User: The target is a bacterial heme-binding protein: MKTKQVITLDDAKRVAAAARAEAAGNHWDVVIAIVDEGGHLKYFEREDAMIGSIEVAIAKAKSALLFRRPSKLWEDKVVAGNSGCLSMPGVLATEGGLPLIIGDDVVGAIGVSGVKSSEDGQVAAAGAKAL

The starting antibody Fv is: VH: QVQLQQSGPGLVKPSGTLSLTCAVSGAKIFPGSYYSWVRQSPGRGLEWIGGITIDFDTYYSPSLKSRVTMSVDQPKNQFSLHLTSVTAADTAVYYCARHLQYESYWGQGTLVTVSS VL: DIQLTQSPSSLSVSVGDRVTITCRASQAIDKYLAWYQQKPGKAPKLLLYAASLLQSGVPSRFSGSGSGTDFTLTISSLQPEDFATYYCQHIDTLKFFGGGTKVEIK

Here is the predicted structure of the unmutated complex.
């Protein structure tokens, strides 16, 4: 059997606090979702973001975990005309999902939704940097 | 810590092929990373040559697309640049880079001179 | 293809000056722009990404703004170590650089 690192609730809170600070500093209302190494919700917060952003933020986090890459990578393929990725289970082709990485291990993922996808990505990046 | 080490010849004959390799240490090549080559002719600005992902999606500068090939060697944890049919205009310092969305890591630079 | 036009191409300035460098995209690119600093003989150093997000370890005198087509890098009070060439870069599948802005001692 192999061992691996997993994020704790305290890790998720630290990541979320940094993401929240970035959003608050820009006066953006967002949903912040963090999933564990199995893709299950570890942390969720929403202030005044629209309710449609709830499932989108979670799906962005799950997509980043499943494919070990930013959800923006799929958005880029669609913009370039390669829409086949939209048929793959678990893809969410909109920026705002980032893997949480320690060394070479993806230990979880963050997903952000509520403003423009580029701004969602900015918030997610601020959170991921705090891991 | 992540480091990029460049290797390859500093002198190439006209009409020849420029070949450079960038070895990555401190991290494995994986899907979330983007690998690129950038050059800078003497006294000039930065020019993006192209990039490659581990899924082998390649993106090349349109002005160089017909002459450039990039590849990844996962077992060696390396990525490479090949530029064919070189002329004096290809004389430059060549940089390799590894990008995450919010971070970048750069090689030391290699001066390649195209001369007979 | 997206083209980035930097202005000015060079600046002669003094320590303590406020420096403003502009980058204009040929079509809208949202916030997908990075700023780099390069000193002679060195690789470029990432200063800002997503138009305005400071990289770790970059002094707070550096700031960036803009969205769409017009972007600005500002150095609020120039320090001696800030004499360098600055590049904007579009961050998309094609990652073109602007022409650069050389910041020199007056």
């Amino acid at each position: 059997m192999k061992t691996k690192q997993v994020i704790t609730l305290d890790d998720a809170k630290r990541v979320a606090a940094a993401a929240r600070a970035e959003a608050a500093g820009n006066h953006w209302d967002v949903v912040i979702a963090i999933v564990d190494e199995g893709g299950h919700l570890k942390y969720f917060e929403r202030e005044d973001a629209m309710i449609g952003s709830i499932e989108v933020a979670i799906a962005k986090a799950k997509s980043a975990l499943l494919f070990r890459r930013p959800s923006k990578l799929w958005e880029d393929k669609v913009v370039a005309g390669n829409s086949g990725c939209l048929s793959m289970p678990g893809v969410l082709a909109t920026e705002g999902g980032l893997p949480l990485i320690i060394g070479d291990d993806v230990v979880g993922a963050i997903g952000v939704s509520g403003v423009k996808s580029s701004e969602d990505g900015q918030v997610a990046a601020a959170g991921a940097k705090a891991l | 810590q992540v480091q990029l080490q460049q290797s390859g010849p500093g002198l190439v004959k006209p009409s020849g092929t420029l070949s450079l390799t960038c070895a990555v240490s401190g991290a494995k090549i994986f899907p979330g990373s983007y690998y690129s080559w950038v050059r800078q002719s003497p006294g000039r600005g930065l020019e993006w040559i192209g990039g490659i992902t581990i899924d082998f999606d390649t993106y090349y500068s349109p002005s160089l697309k017909s002459r450039v090939t990039m590849s990844v060697d996962q077992p060696k944890n390396q990525f490479s640049l090949h530029l064919t049919s070189v002329t004096a205009a290809d004389t430059a310092v060549y940089y390799c880079a590894r990008h995450l969305q919010y971070e970048s890591y750069w090689g030391q630079g290699t001066l390649v001179t195209v001369s007979s | 293809d997206i083209q980035l036009t930097q202005s000015p191409s060079s600046l002669s300035v003094s320590v303590g000056d406020r420096v403003t460098i502009t980058c204009r995209a040929s079509q809208a690119i949202d916030k997908y722009l990075a700023w780099y600093q390069q000193k002679p003989g060195k690789a470029p150093k990432l200063l800002l990404y997503a138009a305005s997000l400071l990289q770790s370890g970059v002094p707070s005198r550096f700031s960036g703004s803009g969205s769409g087509t017009d972007f600005t890098l500002t150095i609020s009070s120039l320090q001696p170590e800030d004499f360098a060439t600055y590049y904007c870069q579009h961050i998309d599948t094609l990652k073109f650089f602007g022409g650069g802005t050389k910041v020199e001692i007056k």

Advisor: All structures and binding changes here are a computational model's predictions rather than experimental observations.

User: Numbering each chain sequentially, what does light-chain leucine 53 to asparagine do?

Advisor: It is predicted to be harmful. Leu53, in CDR-L2, rests against target Gln122. Asparagine keeps that contact and adds a hydrogen bond to target Glu22, but heavy-chain Gln101 loses touch with target Leu98. An exposed hydrogen bond competes with water, so it may not repay the loss of a nonpolar side chain.

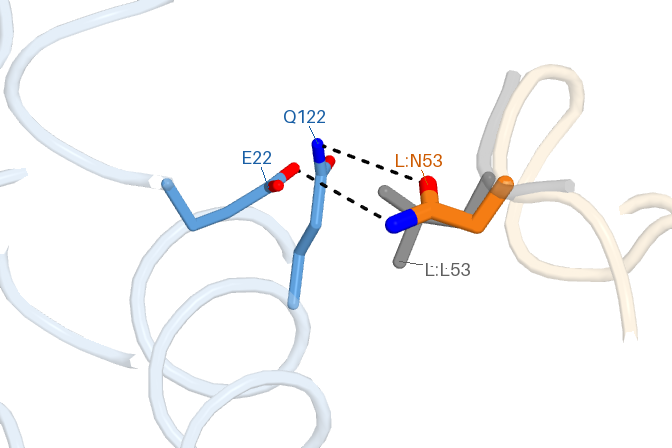
Light-chain leucine 53 to asparagine, with the old side chain gray, the new one orange, and target Glu22 and Gln122 blue. In every panel, a dashed line is a polar contact in that particular model; the text follows the consensus of the predictions, so the two can differ.

User: What about heavy-chain tyrosine 102 to phenylalanine with light-chain aspartate 30 to leucine?

Advisor: This candidate underperforms the starting design in silico. In CDR-H3, either ring lies against target Ala125, Ala128 and Lys129. In CDR-L1, leucine touches target Ser118 but cannot hydrogen-bond to it as aspartate does. Light-chain Asp92 gains a salt bridge to target Lys72, while heavy-chain Gln101 leaves target Leu98. The lost hydrogen bond may matter, though the edits are not separated.

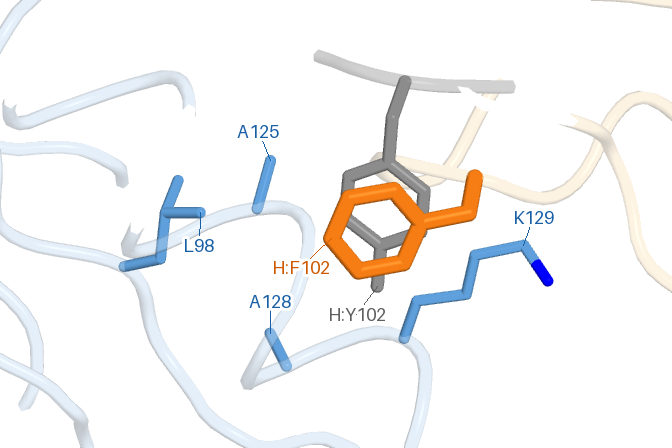
Heavy-chain tyrosine 102 to phenylalanine, with target Leu98, Ala125, Ala128 and Lys129.

User: And heavy-chain tyrosine 102 to phenylalanine with heavy-chain lysine 28 to serine?

Advisor: The pair is predicted to be harmless, with no clear gain, and is not kept. Serine retains the CDR-H1 backbone hydrogen bond to target Asp104 and adds one through its side chain. Phenylalanine holds the same helical patch and reaches target Leu98, which heavy-chain Gln101 releases. The tyrosine hydroxyl seems dispensable, casting suspicion on the previous candidate's light-chain edit.

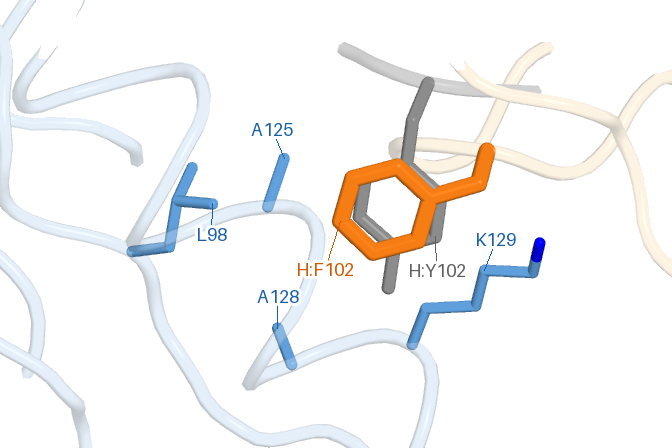
Heavy-chain tyrosine 102 to phenylalanine, beside target Leu98, Ala125, Ala128 and Lys129.

User: How does heavy-chain isoleucine 54 to proline fare?

Advisor: It is computed to be neutral and is set aside. This CDR-H2 isoleucine has no stable contact, whereas proline meets target Leu73. CDR-H1 also settles against target Arg68 and Arg69, including a hydrogen bond between the backbones of heavy-chain Gly32 and Arg68. The added contacts bring no evident benefit.

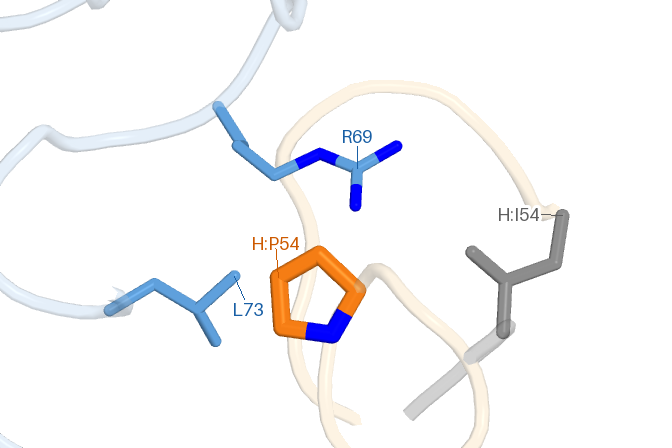
Heavy-chain isoleucine 54 to proline near target Arg69 and Leu73, with the old binder overlaid on the new pose.

User: What happens with light-chain lysine 31 to asparagine?

Advisor: It outperforms the start by a wide margin in silico and becomes the running best. The CDR-L1 lysine only grazes target Ser118, Glu119 and Gln122. Asparagine sits against Ser118 and hydrogen-bonds to its backbone and to Gln122. Light-chain Ala50 and Ser52 also engage Gln122, and light-chain Leu53 reaches target Glu22, although light-chain Asp30 loses its hydrogen bond to Ser118. A short amide, able to both donate and accept hydrogen bonds, probably lets these loops seat closer to the helix.

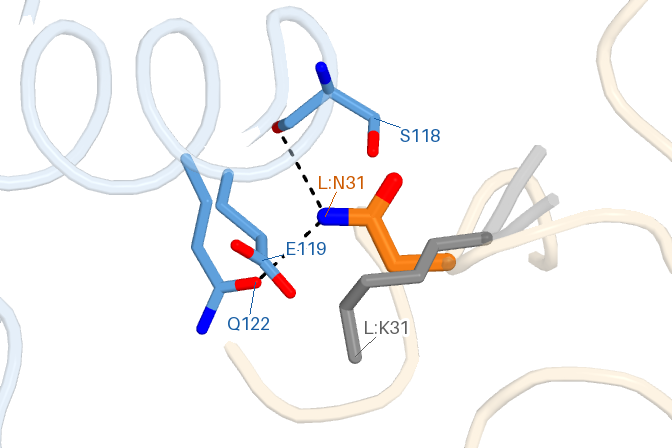
Light-chain lysine 31 to asparagine, with target Ser118, Glu119 and Gln122.

User: On that design, what about light-chain leucine 54 to isoleucine?

Advisor: The edit is predicted to be harmless but no help, so leucine stays. This CDR-L2 position hydrogen-bonds to target Lys129 through its backbone, which either residue can do. New heavy-chain contacts with target Arg68 and Arg69 make no clear difference.

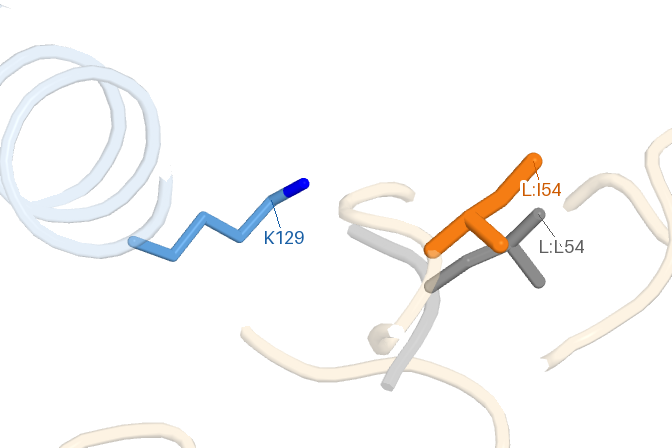
Light-chain leucine 54 to isoleucine, with target Lys129.

User: And heavy-chain aspartate 57 to tyrosine with light-chain leucine 53 to asparagine?

Advisor: Together they are computed to be strongly unfavorable. In CDR-H2, a salt bridge to target Lys77 gives way to a ring lying against Lys77, Ala80 and Asn82. Asparagine trades leucine's packing for hydrogen bonds to target Glu22 and Gln122. Heavy-chain Gln101 leaves target Leu98, and heavy-chain Tyr102 slips off target Ala128 and Lys129. The asparagine is unfavorable alone in the starting design, and losing the charge pair may compound that.

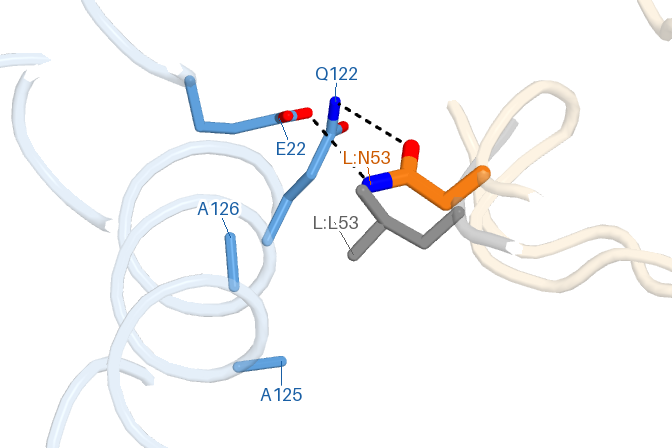
Light-chain leucine 53 to asparagine, with target Glu22, Gln122, Ala125 and Ala126.

User: What about light-chain aspartate 30 to valine with light-chain tyrosine 32 to phenylalanine?

Advisor: This candidate badly underperforms the running best in silico, and its pose is too uncertain to read contacts from. Beforehand, Asp30 touches target Ser118, while Tyr32 nestles against target Lys72 and Ser118 and hydrogen-bonds to target Glu95. Phenylalanine cannot make that bond and valine removes a charge, so either could contribute.

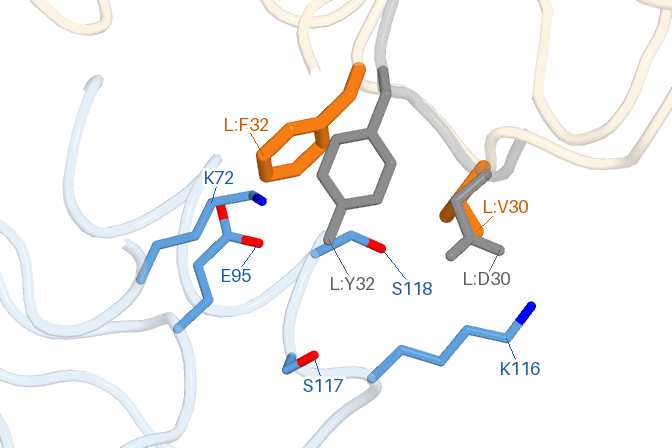
Light-chain tyrosine 32 to phenylalanine and aspartate 30 to valine, overlaid on the earlier pose near target Lys72, Glu95, Lys116, Ser117 and Ser118.

User: How about light-chain tyrosine 32 to serine with light-chain serine 52 to arginine?

Advisor: The combination is predicted to be harmful. Serine at 32 keeps a hydroxyl but holds none of tyrosine's contacts, presumably being too short. Arginine forms a salt bridge with target Glu22 and leans on target Gln122, replacing Ser52's hydrogen bond there. Losing the ring plausibly outweighs the new charge pair, but arginine's own effect is unknown.

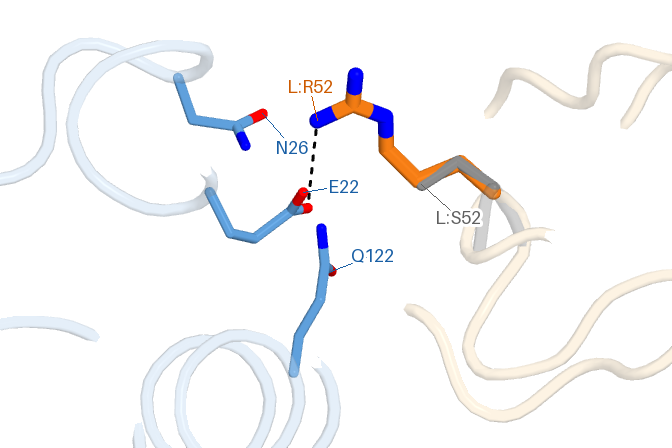
Light-chain serine 52 to arginine, with target Glu22, Asn26 and Gln122.

User: And heavy-chain phenylalanine 30 to valine with heavy-chain aspartate 57 to glutamate?

Advisor: They are computed to be neutral and are not carried forward. Valine gives up the CDR-H1 ring's contact with target Ile101, while glutamate preserves the salt bridge to target Lys77. Unless the effects cancel, the ring contributes little and either acid serves here.

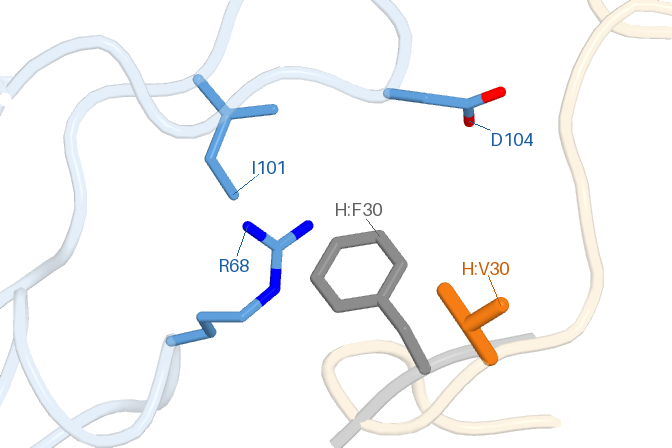
Heavy-chain phenylalanine 30 to valine, with target Arg68, Ile101 and Asp104.

User: What comes of heavy-chain proline 31 to leucine with light-chain lysine 95 to arginine?

Advisor: This pair is predicted to be helpful, and both edits join the running best. Proline touches target Arg69, whereas the longer leucine lies against the loop residues Arg68 and Asp104. Neither residue at 95, in CDR-L3, has a lasting target contact. Light-chain Leu53 gains target Ala126, Asp92 pairs with target Lys72, and Thr93 meets target Asp76. Leucine's packing is the more direct explanation, but neither edit is tested alone.

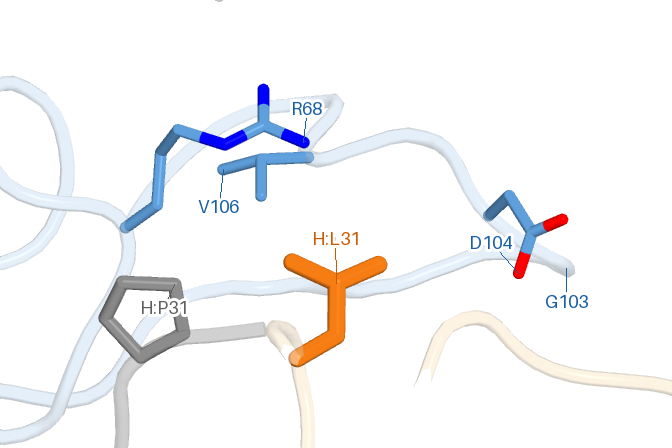
Heavy-chain proline 31 to leucine near target Arg68, Gly103, Asp104 and Val106, with the old binder overlaid on the new pose.

User: What does heavy-chain isoleucine 54 to proline do in this setting?

Advisor: Here it is computed to be unfavorable. Isoleucine now rests on target Arg69, while proline only brushes target Leu73. Neighboring heavy-chain Asp55 loses its salt bridge to Arg69 and its packing with target Lys77, and light-chain Asp92 parts from target Lys72. The earlier neutral result may reflect isoleucine having no contact to lose then.

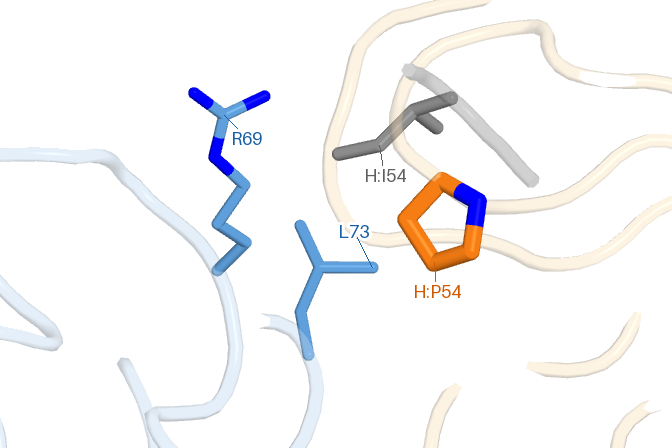
Heavy-chain isoleucine 54 to proline, with target Arg69 and Leu73.

User: And light-chain tyrosine 32 to aspartate?

Advisor: It is predicted to be very harmful. The ring's contacts with target Lys72 and Ser118 vanish, and a negative charge sits near target Glu95 in place of a hydrogen-bond donor. Repulsion probably adds to the lost packing.

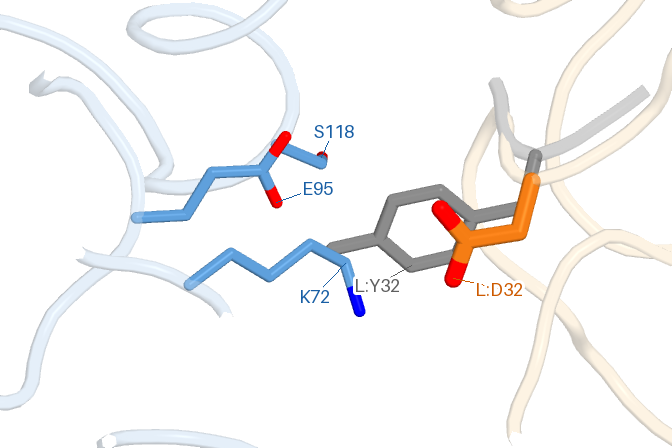
Light-chain tyrosine 32 to aspartate, with target Lys72, Glu95 and Ser118.

User: What about light-chain asparagine 31 to tyrosine?

Advisor: In silico, it underperforms the running best. Tyrosine covers target Ser118, Gly121 and Gln122 and hydrogen-bonds to target Glu95, but gives up asparagine's bonds to Gln122 and the Ser118 backbone. Light-chain Tyr32 also loses contact with Ser118. The site seems to prefer a compact amide to a broad ring.

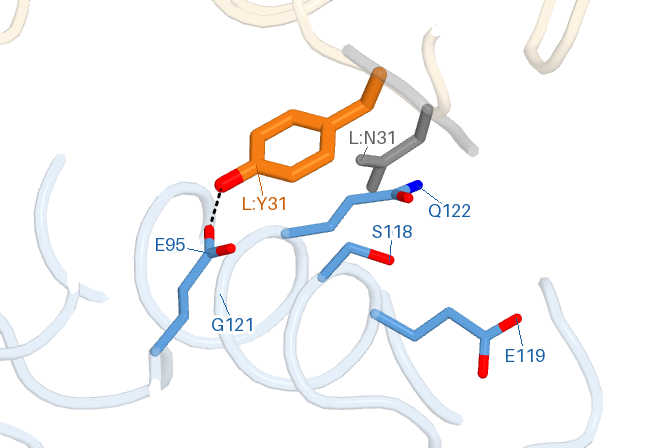
Light-chain asparagine 31 to tyrosine, with target Glu95, Ser118, Glu119, Gly121 and Gln122.

User: And light-chain asparagine 31 to threonine with light-chain leucine 53 to isoleucine?

Advisor: These are computed to be highly unfavorable. Threonine keeps the hydrogen bond to target Gln122 but loses hold of Ser118. Isoleucine touches Gln122 instead of leucine's target Glu22, Ala125 and Ala126, and light-chain Ser52 loses its bond to Gln122. Both new side chains branch next to the backbone and may fit this helix poorly, though their shares cannot be separated.

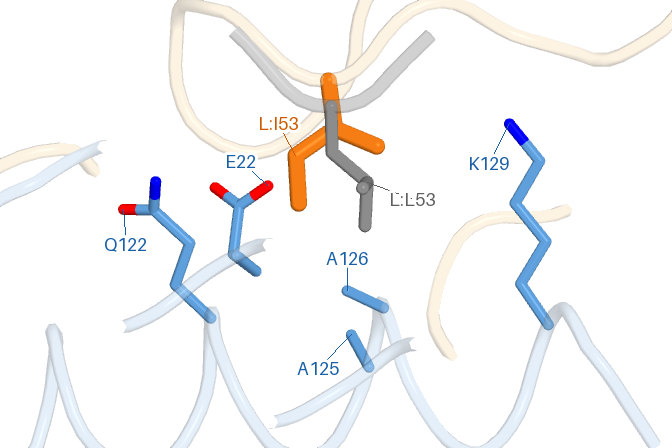
Light-chain leucine 53 to isoleucine, with target Glu22, Gln122, Ala125, Ala126 and Lys129.

User: How does heavy-chain aspartate 57 to glutamate fare with light-chain tyrosine 32 to leucine?

Advisor: The candidate underperforms severely in silico. Glutamate now only skims target Lys77 and Asn82, without the salt bridge. Leucine keeps target Lys72 but loses Ser118 and Glu95, and light-chain Asp30 loses a salt bridge to target Lys116. Since glutamate appears tolerated earlier, leucine is the likelier cause.

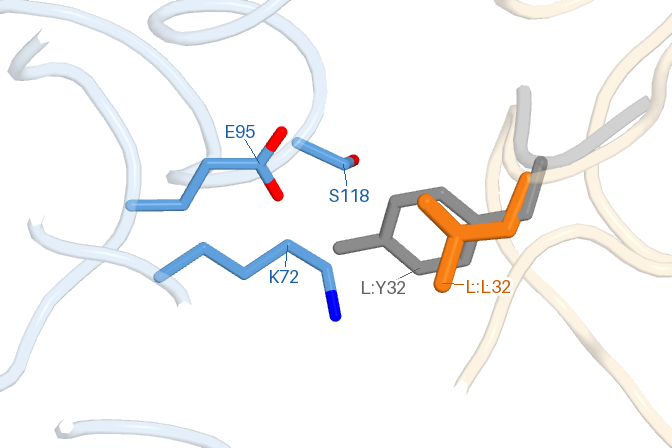
Light-chain tyrosine 32 to leucine, with target Lys72, Glu95 and Ser118.

User: Which design is best overall, and what does this target want?

Advisor: The best carries light-chain lysine 31 to asparagine, heavy-chain proline 31 to leucine and light-chain lysine 95 to arginine. It far outperforms the start in silico, with a confidently predicted interface.

Its sequence is: VH: QVQLQQSGPGLVKPSGTLSLTCAVSGAKIFLGSYYSWVRQSPGRGLEWIGGITIDFDTYYSPSLKSRVTMSVDQPKNQFSLHLTSVTAADTAVYYCARHLQYESYWGQGTLVTVSS VL: DIQLTQSPSSLSVSVGDRVTITCRASQAIDNYLAWYQQKPGKAPKLLLYAASLLQSGVPSRFSGSGSGTDFTLTISSLQPEDFATYYCQHIDTLRFFGGGTKVEIK

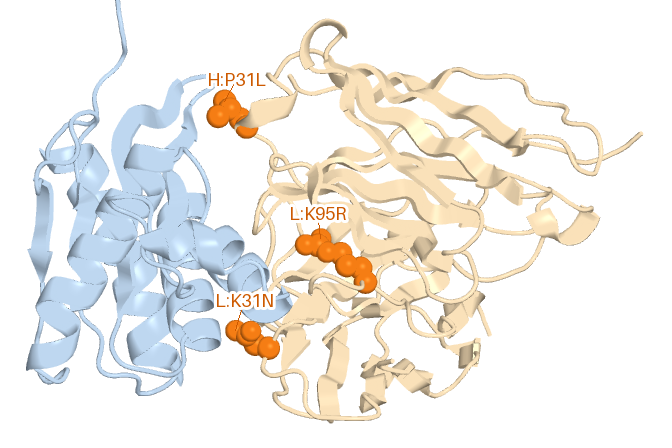
The final complex, with the target pale blue, the binder pale orange and side chains that differ from the start as orange spheres.

The predictions favor a close light-chain fit around target Ser118 and Gln122. Position 31 wants a compact amide bonding to both, position 32 a tyrosine that packs on target Lys72 and Ser118 while bonding to Glu95, and position 53 a leucine against target Glu22, Ala125 and Ala126.

On the heavy chain, they favor an aromatic ring at 102 against target Ala125, Ala128 and Lys129, acids at 55 and 57 facing target Arg69 and Lys77, isoleucine at 54, and probably leucine at 31. Heavy-chain positions 28 and 30 and light-chain position 54 appear more forgiving.

They argue against an acid near target Glu95, long or bulky side chains at light-chain 31, asparagine at light-chain 53 and, less certainly, nonpolar replacements for light-chain Asp30. Extra contacts seem to offer little when they displace a well-fitted residue.